An arginine held between the binder's aspartates and tryptophans is the most distinctive residue of this site, a largely basic patch on an HNH nuclease domain-containing protein from Mycoplasmopsis cynos.

Target sequence: MMDKNKVWASVKSNQNGNKKRDFAGRIMDKSAYGDPNSEFCWNIDHILPVSCGGKDELENFIAVHCETNTEKANKFPHFKANNKSFEIRRSNKGFNKYEIVRIK

Starting minibinder, 93 residues: MSEFVREIARHLRELLAERGLDESRYTRFELEADPDDPSWLEVWLGFNETDAGGRSFEFNFNAWYDIDEGDLSAREIAELIAADVREDREEAQ

A model of the two together, with the target as the first chain:
Amino acid sequence: MMDKNKVWASVKSNQNGNKKRDFAGRIMDKSAYGDPNSEFCWNIDHILPVSCGGKDELENFIAVHCETNTEKANKFPHFKANNKSFEIRRSNKGFNKYEIVRIK
Amino acid sequence: MSEFVREIARHLRELLAERGLDESRYTRFELEADPDDPSWLEVWLGFNETDAGGRSFEFNFNAWYDIDEGDLSAREIAELIAADVREDREEAQ
């Protein structure tokens, strides 16, 4: 079972409030999970898209603003979001783990 | 870059060096306030690491920090960043 509280907690931030930024810099509000009417909408998505072999595992989950999520889609290995360019790379932080790196 | 962000960077370099991540290991060291909302700091760090097999790889770290939250000093913010880096490195091992 996907635990949205664990995924939210995994986003590094020094805020004790409800707001964090996704990797592209868009502001998410903890209470706006899945809320398409909120400008702070966020969801859980896969770092490596399932269509590219990504697993349904906590290590492959990321909290992402709804607009960033749409821009990322199932693209691989490169995508643009929030006027920034990113690459999905294999990570040595764990076996068969992937990470998102800003390249522009 | 604001003087405050430069101070964060200076403290962060010192803290990372104390943990074995001196500047010779850096592949990326970028701290930049969001120009549209300067209370938010974008952090991208990269380090050369060696896995158990002796092979070199790059360890990457990214986070955003609210540098106005809680009246934290530059050193206190750098300490938070360094602690997050350490946590991610420990999970990678």

That arginine is target Arg21. The binder's third strand runs across the site, its second strand faces target Arg21 and Arg102, and its second helix meets target Lys12 and Lys93. All structures here are predicted, and each binding outcome is computed from them rather than measured. Each trial mutates the best design so far, called the reference.

## Trial 1: strand 2 and a loop

W44L/G53A is predicted to bind more tightly than the starting design. Binder Trp44 lies against target Val101 and Arg102, whereas the smaller leucine touches only Arg102. Binder Asn60 now reaches Val101, and binder Asn62 hydrogen-bonds to the backbone of target Ile100, so removing the bulky ring may let strand 3 settle closer. Binder residue 53 has no lasting contact in either form, though its effect cannot be separated. Both mutations enter the reference.

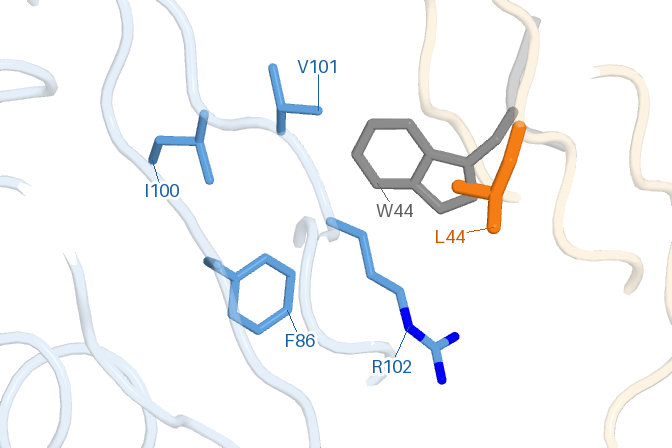
W44L beside target Phe86, Ile100, Val101 and Arg102, with the old side chain gray, the new one orange and target residues blue. In every panel, a dashed line is a polar contact in that particular model; the description keeps to bonds found in a majority of the models.

## Trial 2: a shorter acid, a larger hydrophobe

With E42D/L72F, predicted binding is greatly reduced. Binder Asp42 keeps the salt bridge to target Arg102 but, one methylene shorter than glutamate, no longer rests against it. Binder Phe72 touches target Asn14, as the leucine does. Strand 3 loses hydrogen bonds to target Glu99 and Ile100, suggesting a looser fit that either mutation could cause.

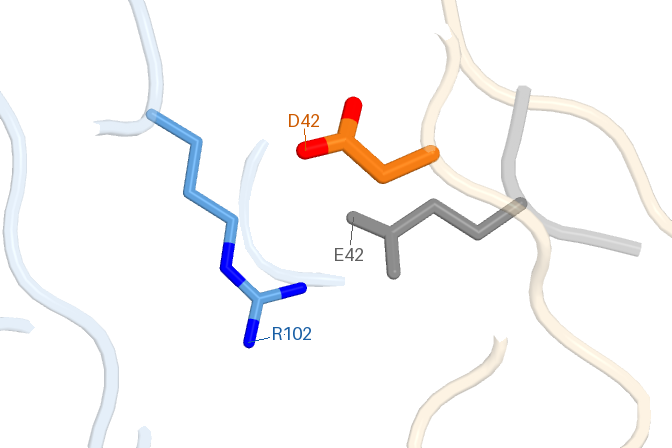
E42D beside target Arg102.

## Trial 3: aspartates to amides

D36N/D66N is predicted to be neutral. Binder position 36 makes no consistent contact, and position 66 hydrogen-bonds to target Asn14 through its own backbone, which asparagine does equally well. Neither charge appears necessary, and the reference stays as it is.

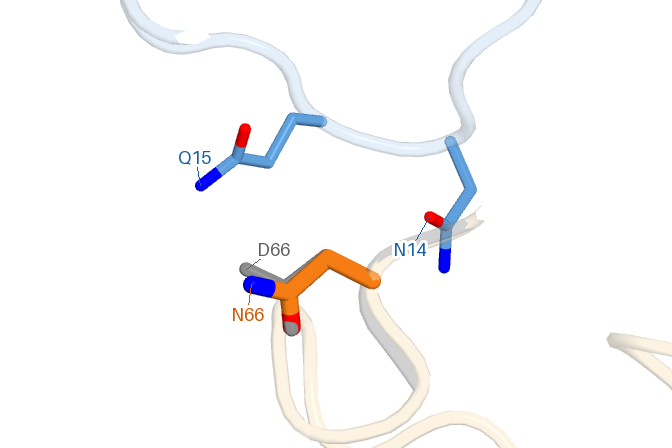
D66N with target Asn14 and Gln15.

## Trial 4: a histidine in each helix

F4H/D84H is predicted to bind worse. Binder residue 84 leans on target Lys12 as either aspartate or histidine, while residue 4 stays off the interface. Elsewhere, binder Glu42 loses its close packing with target Arg102. A polar replacement for Phe4 could disturb the binder's own fold, but the contacts do not show which mutation is responsible.

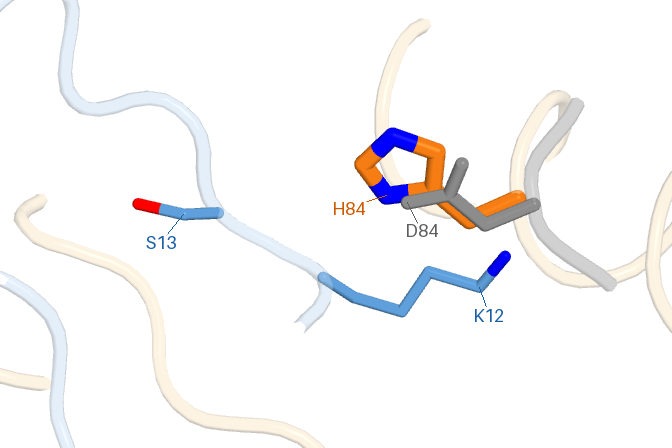
D84H with target Lys12 and Ser13.

## Trial 5: acids to glutamines

D34Q/E42Q is predicted to destabilize the complex severely. In the reference, binder Asp34 forms a salt bridge with target Arg21, and binder Glu42 with target Arg102. Glutamine can hydrogen-bond but cannot offset an arginine's charge, which plausibly explains the loss. The variant cannot be placed reliably on the target, so its contacts are unknown.

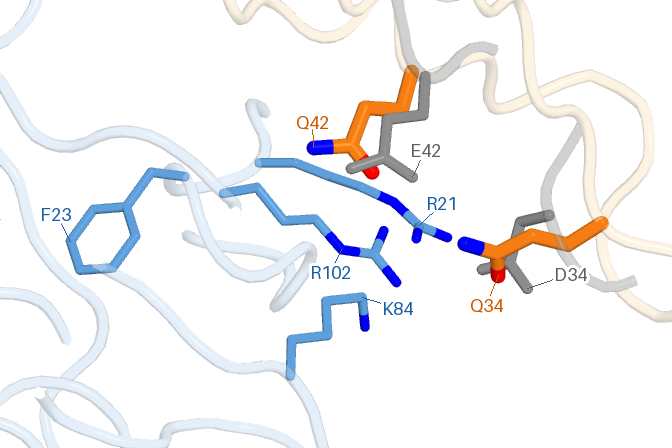
E42Q and D34Q laid onto the reference pose, with target Arg21, Phe23, Lys84 and Arg102.

## Trial 6: a loop and helix 2

Predicted binding is reduced by G70H/D88Q. Binder Asp88 pairs its charge with target Lys12 and Lys93, and the neutral glutamine only grazes them. In the binder loop, His70 lacks the glycine's faint contact with target Gln15, and neighboring Glu69 also lets go of that residue. The missing salt bridges are a likely cause, although the loop may contribute.

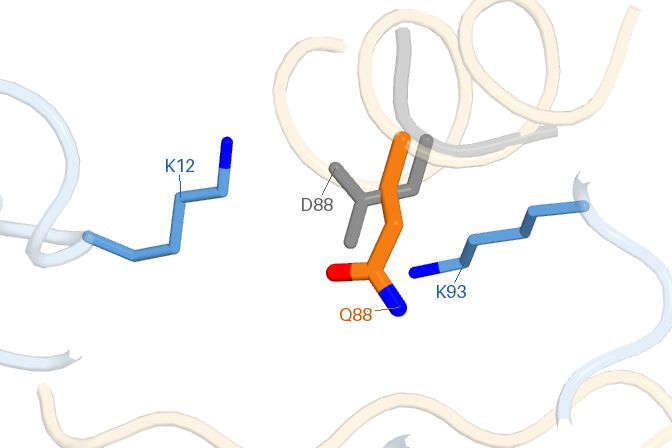
D88Q with target Lys12 and Lys93.

## Trial 7: polar residues in strand 3

F57S/W64N is predicted to bind far more weakly. Binder Phe57 rests on target Asn92, and binder Trp64 covers target Arg21 and Gly25. The serine finds no regular partner, and the asparagine merely brushes target Phe23. The binder shifts, its Asp34 trading Arg21 for target Lys84. New salt bridges do not make up the difference, suggesting that one or both rings hold the binder in register.

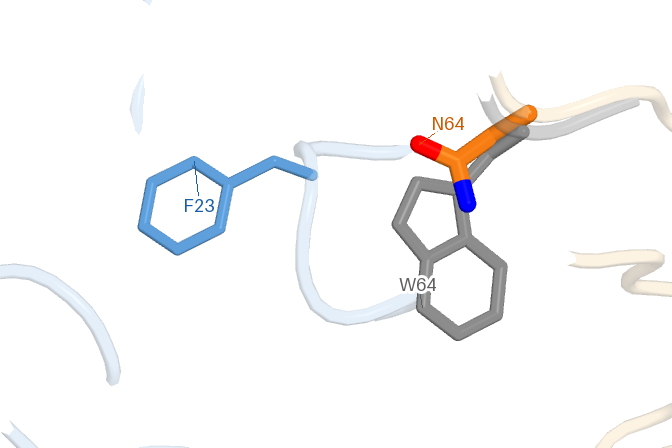
W64N near target Phe23, with the old binder laid onto the new pose.

## Trial 8: an added tryptophan

N60W/I67S leaves predicted binding essentially unchanged. Binder Trp60 keeps the backbone hydrogen bond to target Lys93 and spreads over target Glu99, Val101 and Arg102. It bonds to the backbone of target Ile100, but binder Asn62 stops doing so, and the hydrogen bond to Glu99 goes. Binder Ser67 gives up a marginal contact with target Asn14. Gains and losses seem to cancel, and neither mutation is kept.

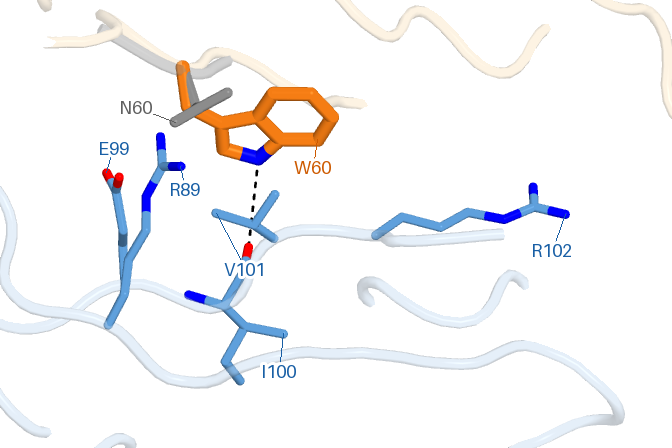
N60W with target Arg89, Glu99, Ile100, Val101 and Arg102.

## Trial 9: acidic loop residues

D34T/E69H is predicted to be deleterious. Threonine at binder position 34 loses the salt bridge to target Arg21, while binder His69 sits against target Gln15 much as the glutamate does. Binder Trp64 gains contacts, including target Ala24 and Lys84, without compensating. As in trial 5, the result suggests that the charge on Asp34 matters.

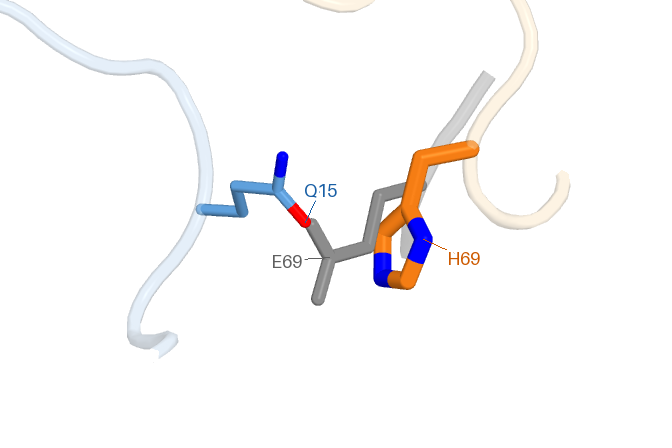
E69H beside target Gln15.

## Trial 10: revisiting positions 44 and 70

The L44W/G70H variant is predicted to bind more weakly. Restored binder Trp44 regains target Val101, but the hydrogen bond from binder Asn62 to target Ile100 disappears, reversing the exchange in trial 1. This fits the idea that the large ring crowds strand 3. Binder His70 again loses the light touch on target Gln15 and may share the blame.

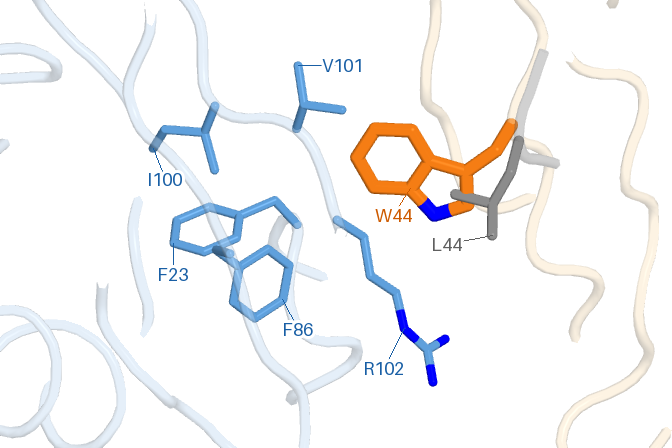
L44W with target Phe23, Phe86, Ile100, Val101 and Arg102.

## Trial 11: along strand 3

Predicted binding is improved by F59L/N62H/D66N/D71G. Binder His62 exchanges the asparagine's hydrogen bond to target Ile100 for contact with target Phe23, whose aromatic ring is a natural partner for an imidazole. Binder Leu59 still meets target Lys93, Asn66 keeps its backbone bond to target Asn14, and position 71 stays clear of the target. Binder Trp64 also recovers a hydrogen bond to the backbone of target Asp22. His62 is a plausible source of the gain but is not tested alone. All four mutations are carried forward.

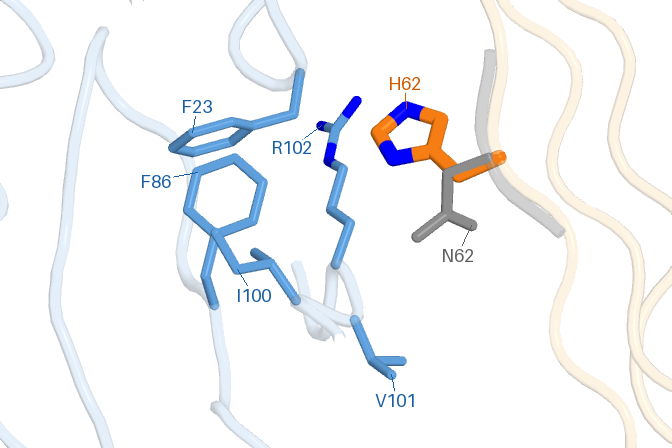
N62H with target Phe23, Phe86, Ile100, Val101 and Arg102.

## Trial 12: two glutamates

E42D/E87R is predicted to destabilize the complex. As in trial 2, binder Asp42 holds the salt bridge to target Arg102 but loses the glutamate's packing. Binder Glu87 only skims target Lys12, and arginine loses even that. Both the shorter reach at 42 and a positive charge near the lysine could be unfavorable.

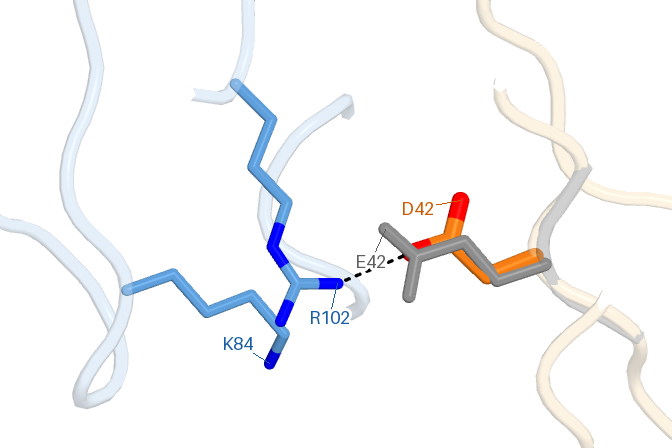
E42D with target Lys84 and Arg102.

## Trial 13: strand 3 and the C-terminus

A63E/Y65D/A92Q/Q93H is predicted to be strongly deleterious. In the reference, binder Ala63 touches target Lys12, Tyr65 touches target Asn14, and Ala92 touches target Asn92 and Lys93. None of the replacements keeps these contacts, and binder residue 93 has none to lose. Binder Asn60 also loses its backbone bond to target Lys93. Close fit seems to count for more here than added negative charge.

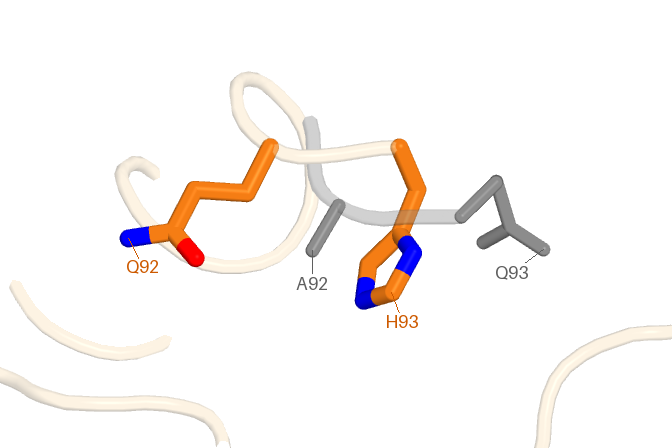
A92Q and Q93H, with the old binder laid onto the new pose and no target residue near enough to draw.

## Trial 14: two arginines

With R19Q/R28Y, predicted binding is about the same. Binder Tyr28 loses the arginine's hydrogen bond to the backbone of target Arg102 and scarcely reaches target Val101. Binder Glu30 and Glu32 form salt bridges with target Lys104, which may compensate. Binder position 19 is off the interface throughout, and the reference is retained.

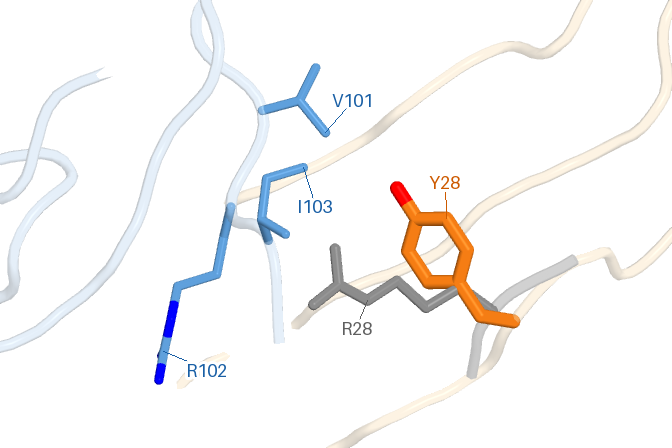
R28Y with target Val101, Arg102 and Ile103.

## Trial 15: along helix 2

L80I/D84H is predicted to stabilize the complex. Binder Leu80 hardly reaches target Asn14, whereas the β-branched isoleucine sits against it, and binder Tyr65 regains target Ser13. Binder His84 keeps the contact with target Lys12. D84H also appears in the unfavorable trial 4, so the partner mutation or the changed background probably makes the difference. Both mutations join the reference.

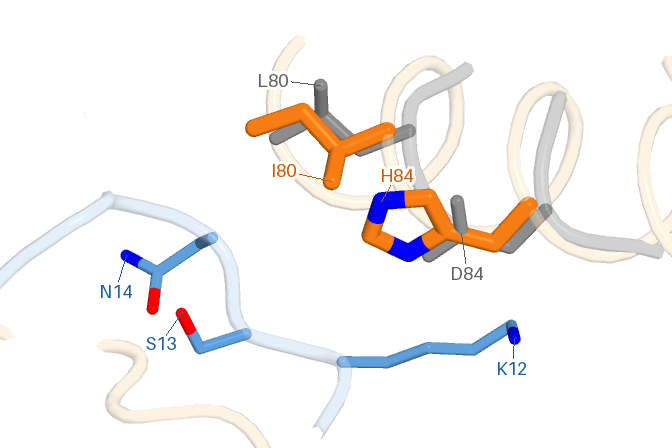
D84H and L80I with target Lys12, Ser13 and Asn14.

## Trial 16: positions 40 and 84

W40Y/H84D is predicted to bind worse. Binder Trp40 spans target Lys20 and Arg21, while the smaller tyrosine covers only Arg21. Binder Asp84 still touches target Lys12 but forms no salt bridge despite its charge. Less aromatic surface against the long basic side chains may explain the result, though the reversion could also contribute.

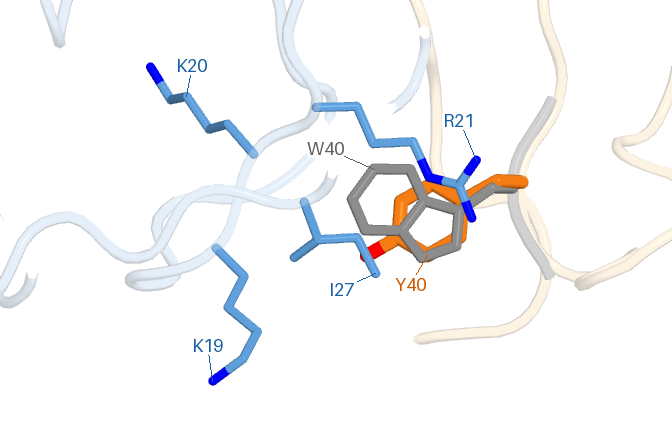
W40Y with target Lys19, Lys20, Arg21 and Ile27.

## Trial 17: moving a negative charge

Predicted binding is sharply reduced with A63D/E69Q. Binder residues 63 and 69 still touch target Lys12 and Gln15, respectively, but binder Trp40 loses target Lys20 and Tyr65 loses target Ser13. These modest changes do not fully explain so large an effect. Together with trial 13, they suggest that an acid fits poorly in the space Ala63 occupies.

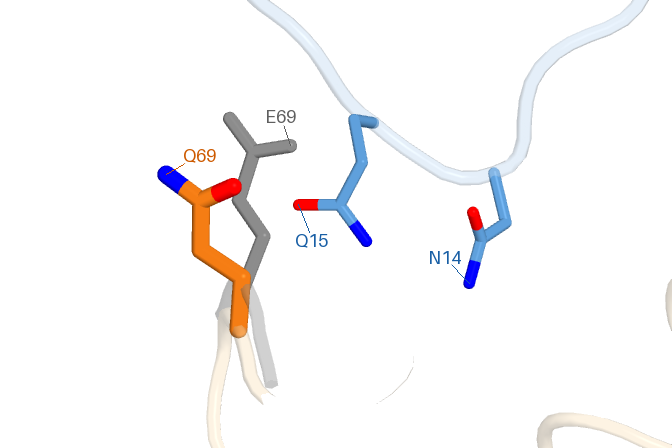
E69Q with target Asn14 and Gln15.

## Trial 18: strands 1 and 3

T27I/F57Y is predicted to be neutral. Binder Tyr57 lies on target Asn92 just as phenylalanine does, so the added hydroxyl appears to be tolerated. Binder position 27 does not engage the target in either form. Neither mutation is adopted.

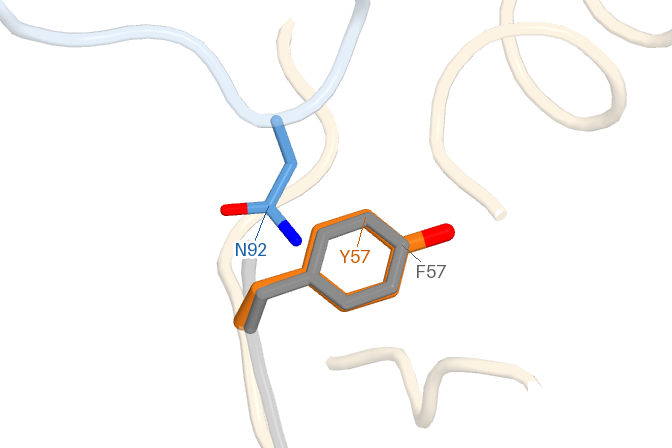
F57Y beside target Asn92.

## What the target wants

The best design is the reference from trial 15, which carries W44L/G53A/F59L/N62H/D66N/D71G/L80I/D84H. It is predicted to bind far better than the start, and its interface is modelled with confidence.

Final sequence: MSEFVREIARHLRELLAERGLDESRYTRFELEADPDDPSWLEVLLGFNETDAAGRSFELNFHAWYNIDEGGLSAREIAEIIAAHVREDREEAQ

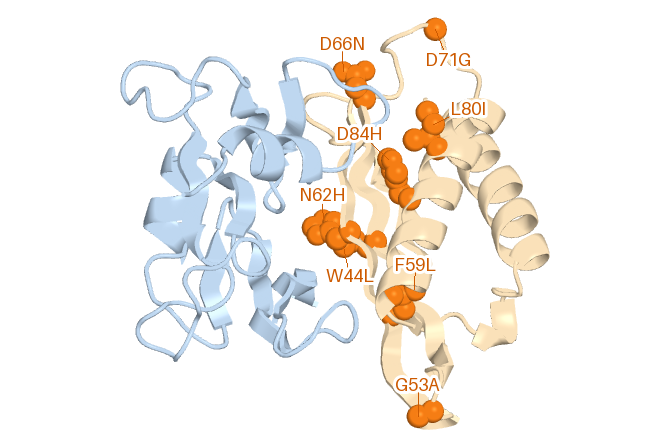
The final complex, with the target pale blue, the binder pale orange and side chains that differ from the start as orange spheres.

Because every trial combines mutations, preferences at single positions are inferences. The predictions favor binder acids placed to form salt bridges: Asp34 with target Arg21, a full-length Glu42 with target Arg102, and Asp88 with target Lys12 and Lys93. They also favor broad rings on the binder, with Trp40 and Trp64 around target Arg21, His62 against target Phe23, and phenylalanine or tyrosine at 57 over target Asn92. Binder Tyr65 and Ile80 suit the target loop around Asn14. Leucine appears preferable to tryptophan at binder position 44, and small side chains suit 63 and 92.

The changes to avoid, on these predictions, are neutralizing the binder's paired acids, shortening Glu42, shrinking Trp40 or Trp64, and probably replacing Gly70 with histidine. Although the site is basic, variants with extra acids at binder positions 63 or 65 are predicted to bind much worse, so negative charge appears useful mainly where it can pair with a target lysine or arginine without disturbing the fit.